# Reviewing a nanobody against lactoylglutathione lyase

A loop phenylalanine, with a proline close on either side, is the landmark of this site on lactoylglutathione lyase. Beside it, strands present further aromatic rings and a lysine. All structures and effects on binding here are computed estimates, and none has been tested by experiment.

Target: MKFCWTTVTVADMERSLAFYCGVLGLEAAKRYPAGPGVEIAFLGTGETKLELICRADEKDIRIGGHISVGFEVESLDETMRRLAAKGVAVHSGPFQPNEHIRFFFVLDPDGLKVQLVENIG

Starting nanobody: DVQLVESGGGLVQPGGSLRLSCAASGRTFSRRSFGWFRQAPGKEREFVVAIIPSGSTVDAVSLEGRFTISRDNAKNTVYLQINSLRPEDTAVYYCASSSYSGVNYDWGEDEMDYWGQGTLVTVSS

The predicted pose of the binder on its target:
Amino acid sequence: MKFCWTTVTVADMERSLAFYCGVLGLEAAKRYPAGPGVEIAFLGTGETKLELICRADEKDIRIGGHISVGFEVESLDETMRRLAAKGVAVHSGPFQPNEHIRFFFVLDPDGLKVQLVENIG
Amino acid sequence: DVQLVESGGGLVQPGGSLRLSCAASGRTFSRRSFGWFRQAPGKEREFVVAIIPSGSTVDAVSLEGRFTISRDNAKNTVYLQINSLRPEDTAVYYCASSSYSGVNYDWGEDEMDYWGQGTLVTVSS
């Protein structure tokens, strides 16, 4: 059994791709229509992907506060500077629970918590 | 419900130390996480440090370890030790609580379930 992807419903595919690809630097591996008024994109190049689903008839996206998705970065300080330059506010952090890990959170366009993680180690 | 009451604030000199207390009510103290936040004049409230039920802690990166949290489950009390006090540490300090029990958590203020009223710490010359 392998963990292959997480699926997130989004209100606007272009806005979400601008965030995940344009700001965060993820690669859009696949993007295609999946039926009337439905578009799907898969993001990332690793074993695990982020799947975005946009439905034309569903614009009120309500994501709970008890979930987040995490992406590892090489440098937290550089990532924070780059996101600030692109107008993305820090939602919370940075936090450090031990000498091996630091992280902070931003919000995607629909309010999903996105954790940026630096492993020091 | 959880009620939190902070105490121990006051006027201190630069370089000094101060210990704040947060008395918590309720039967679930030992299963809850606690955090300290602060709000300086004209600034947004910011995270300082947190402790989970296991005793593990999480620091705010920007505060560089001058703040130590501890808990006493027998007394239902959380403490904040502040060392090497600086004028920029002047703030209202708040105790907060969450039911989350892991360190890999968003310790932002929006994630806390309960808040105390705050206690003022003033650092002067």

Numbering is sequential along each chain, not by an antibody scheme. At the start, the binder's framework residues Phe47 and Val61 and its CDR3 residue Trp107 rest against target Phe95. CDR2 runs alongside target Gln96 and Pro97, while CDR3 also reaches target Lys113 and Gln115. Each variant is compared with the parent sequence, the best design up to that point.

## 1. Positions 100 and 103

Upon editing tyrosine 100 to isoleucine and valine 103 to proline in CDR3, the complex is predicted to form more readily. Position 100 has no persistent target contact either way. Val103 packs against target Pro97, whereas the proline only grazes it and target Phe103. Binder Asn104 gains a backbone hydrogen bond to target Gln115. Proline may steady the loop in a useful shape, though neither edit is isolated. Both are carried forward.

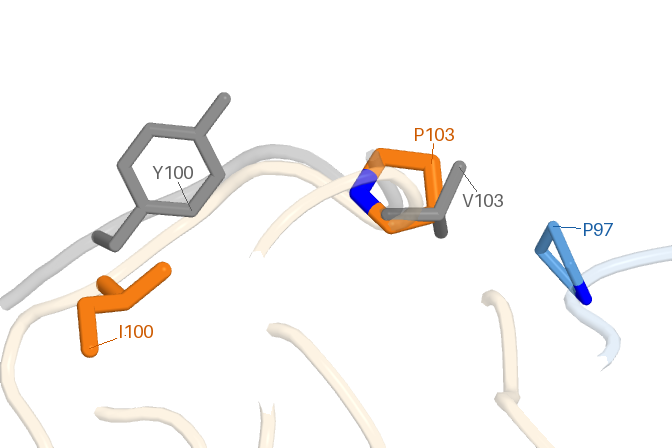
Valine 103 to proline and tyrosine 100 to isoleucine near target Pro97, with old side chains gray, new ones orange and target residues blue. Throughout, dashed lines are the polar contacts of just the one model drawn; only those that persist from model to model count as bonds in the text.

## 2. Positions 106 and 111

For the variant with aspartate 106 to serine and glutamate 111 to glycine, the modelled interface binds far worse. In the parent sequence, both CDR3 acids form salt bridges with target Lys113. Asp106 also hydrogen-bonds to target Ser92 and lies against target Phe105 and Lys113. The variant has no reliable placement, plausibly because the lysine loses its charged partners.

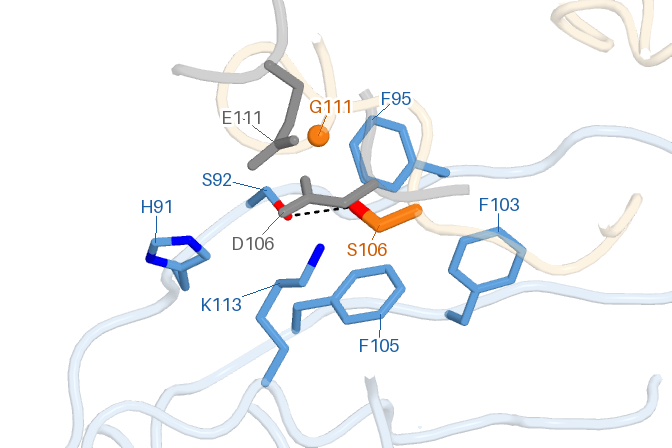
Aspartate 106 to serine and glutamate 111 to glycine, with target Ser92, Phe105 and Lys113.

## 3. Positions 104 and 106

This variant takes asparagine 104 to tyrosine and aspartate 106 to isoleucine; predicted affinity falls far below that of the parent sequence. Asn104 normally sits against target Phe103, but the edited binder cannot be positioned with confidence. Isoleucine can reproduce neither the salt bridge nor the side-chain hydrogen bonding of aspartate. That could account for the loss, leaving the tyrosine's effect unknown.

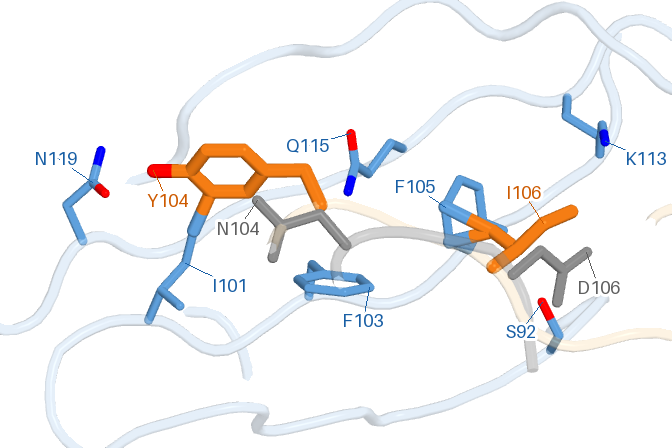
Asparagine 104 to tyrosine and aspartate 106 to isoleucine, with target Ser92, Phe103, Lys113 and Gln115.

## 4. Positions 103 and 107

With proline 103 to arginine and tryptophan 107 to arginine, computed binding is much weaker than for the parent sequence. No dependable pose emerges. The edits remove the indole that covers target Phe95 and add positive charge to a loop that approaches target Lys113. Either effect could be costly.

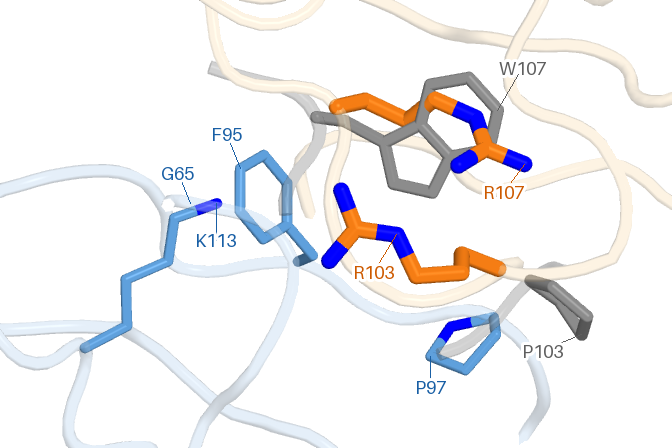
Proline 103 to arginine and tryptophan 107 to arginine, laid onto the earlier pose beside target Phe95, Pro97 and Lys113.

## 5. Position 59

Upon editing aspartate 59 to leucine, the complex is expected to form about as readily. This CDR2 residue keeps its backbone-to-backbone hydrogen bond with target Gln96. Such a bond needs no particular side chain, which probably explains the tolerance. The parent sequence retains aspartate.

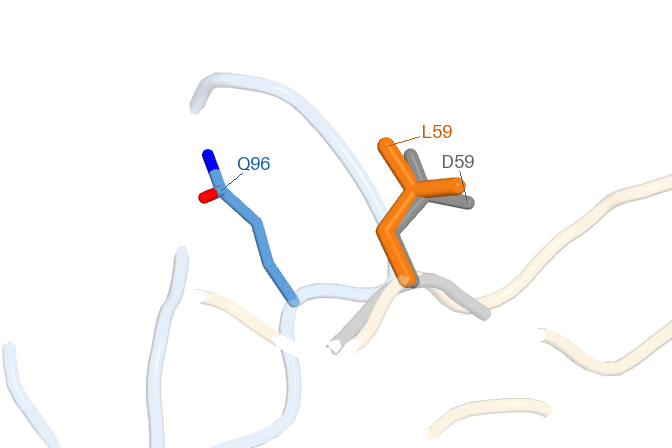
Aspartate 59 to leucine beside target Gln96.

## 6. Positions 57 and 106

For the variant with threonine 57 to glycine and aspartate 106 to serine, the interface is predicted to bind far worse. Thr57 in CDR2 only brushes target Pro97 in the parent sequence, and the variant's pose is uncertain. Glu111 remains this time, which suggests that it cannot stand in for Asp106, although glycine may also loosen CDR2.

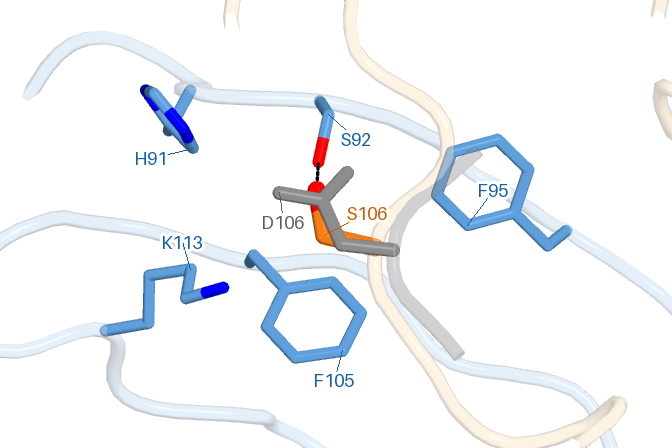
Aspartate 106 to serine, with target Ser92, Phe105 and Lys113.

## 7. Positions 108 and 110

Here glycine 108 goes to serine and aspartate 110 to histidine; modelled affinity decreases. Gly108 in CDR3 lightly touches target Ser92 and Phe95, and serine extends that to target His91. Histidine loses the faint contact that Asp110 makes with the same His91. These small shifts do not clearly explain the result, though the loop may prefer glycine's flexibility or the negative charge.

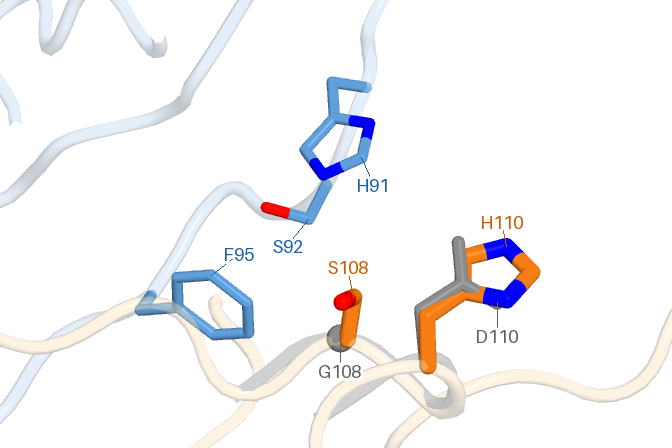
Glycine 108 to serine and aspartate 110 to histidine, with target His91, Ser92 and Phe95.

## 8. Positions 103 and 107

With proline 103 to phenylalanine and tryptophan 107 to phenylalanine, predicted binding is weaker than for the parent sequence. The new rings pack against target Pro97 and Phe95, respectively. However, binder Asn104 loses its packing on target Phe103 and trades its backbone hydrogen bond to target Gln115 for a different one. A shifted loop or the smaller ring at 107 may outweigh the added contact.

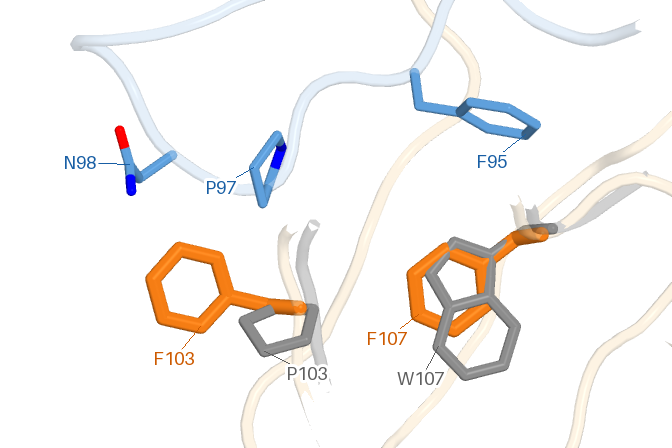
Proline 103 and tryptophan 107 each to phenylalanine, with target Phe95, Pro97 and Asn98.

## 9. Positions 58 and 108

Upon editing valine 58 to leucine and glycine 108 to arginine, the modelled complex forms far less readily. Val58 in CDR2 normally rests on target Pro97, and Gly108 lies close to the same target loop. The variant finds no convincing orientation. Both replacements are larger, so crowding is a reasonable guess.

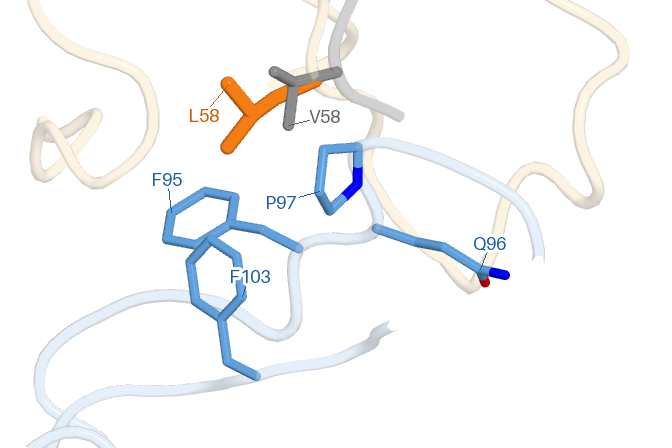
Valine 58 to leucine, with target Phe95, Gln96, Pro97 and Phe103.

## 10. Position 104

For the asparagine 104 to phenylalanine variant, the interface is predicted to bind better. The backbone hydrogen bond to target Gln115 survives, and packing spreads from target Phe103 to include Pro97 and Ile101. These side chains form a nonpolar patch, which a ring likely covers better than a small polar amide. This single edit joins the parent sequence.

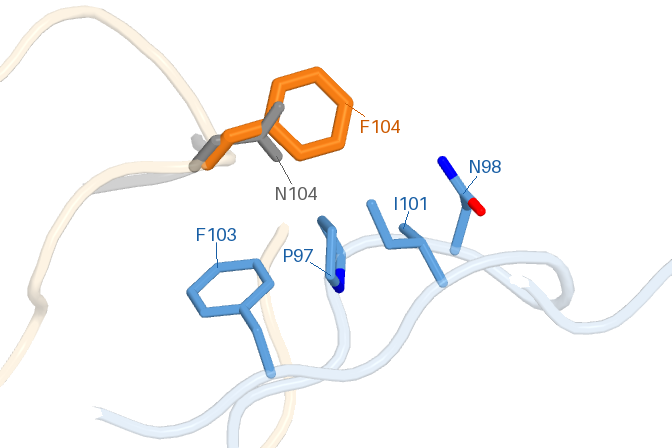
Asparagine 104 to phenylalanine, with target Pro97, Ile101 and Phe103.

## 11. Positions 57 and 107

This variant changes threonine 57 to tyrosine and tryptophan 107 to glutamate; expected affinity drops sharply. Its position on the target is unresolved. Glutamate is a poor substitute for an indole against the nonpolar ring of target Phe95, the likelier cause, though tyrosine could also crowd target Pro97.

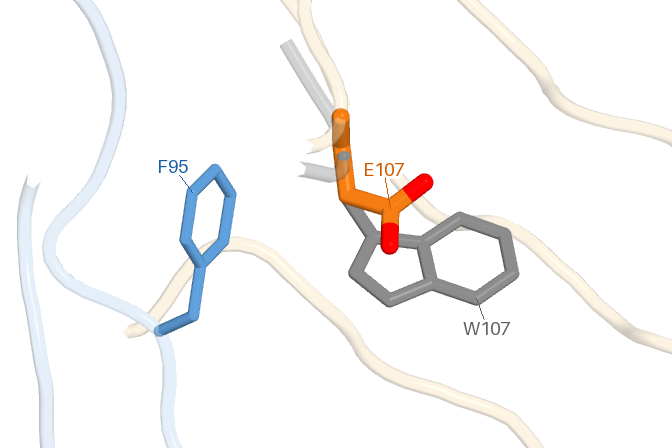
Tryptophan 107 to glutamate beside target Phe95.

## 12. Positions 103 and 106

With proline 103 to tryptophan and aspartate 106 to tyrosine, computed binding is far weaker than for the parent sequence. No trustworthy arrangement appears. Tyrosine might seem suited to target Phe105, but it gives up the charge that pairs with target Lys113. Tryptophan also adds bulk where proline only skims the surface.

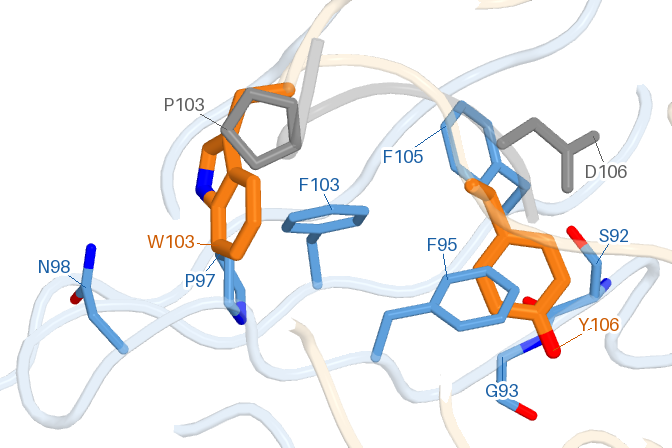
Proline 103 to tryptophan and aspartate 106 to tyrosine, laid onto the earlier pose with target Ser92, Pro97, Phe103 and Phe105.

## 13. Positions 110 and 111

Upon editing aspartate 110 to glutamate and glutamate 111 to leucine, the complex is predicted to form much less readily. The binder has no well-defined pose. The first edit keeps the charge near target His91, while the second removes a salt-bridge partner of target Lys113. Since Asp106 is still present, the lysine may need both acids.

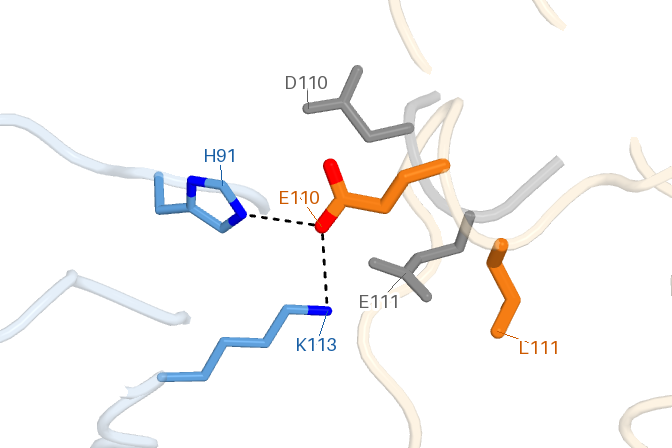
Aspartate 110 to glutamate and glutamate 111 to leucine, with target His91 and Lys113.

## 14. Position 98

For the serine 98 to threonine variant, the modelled interface binds essentially no differently. Neither residue makes a lasting target contact from this CDR3 position, consistent with the extra methyl group mattering little. The parent sequence stays unchanged.

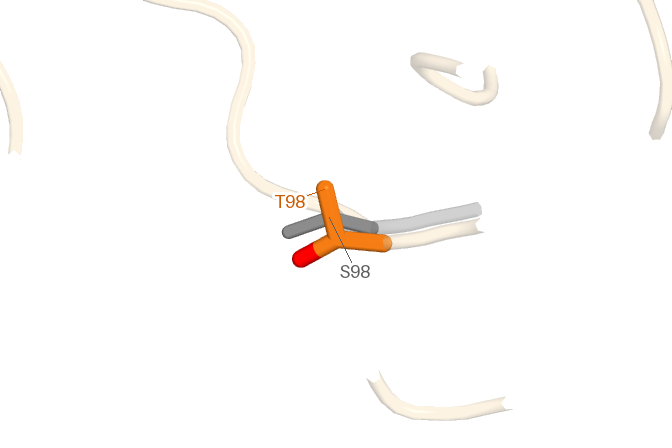
Serine 98 to threonine, with no target residue close enough to draw.

## 15. Positions 98 and 105

This variant combines serine 98 to threonine with tyrosine 105 to methionine; predicted affinity increases. Thr98 again stays clear of the target. Like the tyrosine, binder Met105 only grazes target Phe95, Phe103 and Phe105. Threonine alone makes little difference, so the gain probably comes from methionine or the pairing, though the contacts do not explain it. Both edits are kept.

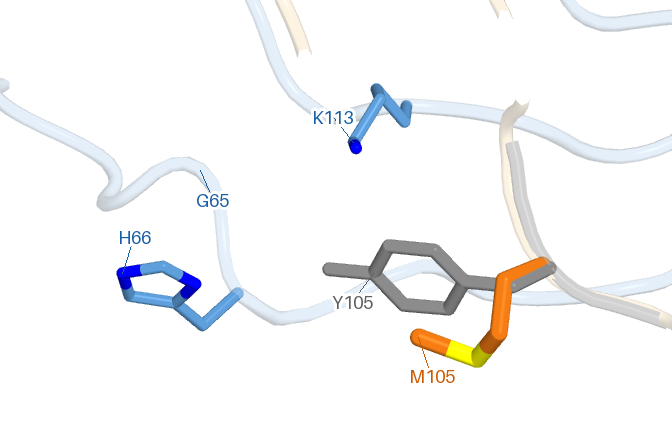
Tyrosine 105 to methionine, with target Gly65, His66 and Lys113.

## What the predictions favor

The best design overall is variant 15, which carries Thr98, Ile100, Pro103, Phe104 and Met105. It is predicted to bind far better than the starting nanobody, with moderate confidence in the interface.

Final nanobody: DVQLVESGGGLVQPGGSLRLSCAASGRTFSRRSFGWFRQAPGKEREFVVAIIPSGSTVDAVSLEGRFTISRDNAKNTVYLQINSLRPEDTAVYYCASTSISGPFMDWGEDEMDYWGQGTLVTVSS

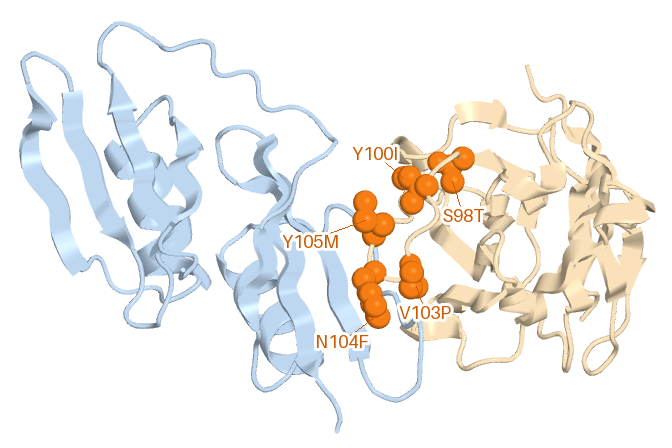
The final complex, with the target pale blue, the binder pale orange and side chains that differ from the start as orange spheres.

The predictions favor nonpolar cover for target Phe95, supplied by binder Phe47, Val61 and Trp107, and for target Pro97, supplied by Val58. Phenylalanine at binder position 104, reaching target Pro97, Ile101 and Phe103, is the clearest isolated gain. Backbone hydrogen bonds join binder positions 59, 61 and 104 to target Gln96, Pro94 and Gln115, respectively. Target Lys113 appears to want acids at both 106 and 111, with Asp106 also engaging target Ser92.

The edits to avoid are inferred from paired changes, so their individual costs remain uncertain. On that evidence, the predictions favor keeping both acids, keeping charge away from position 107, and adding no bulk in place of Pro103 or Gly108.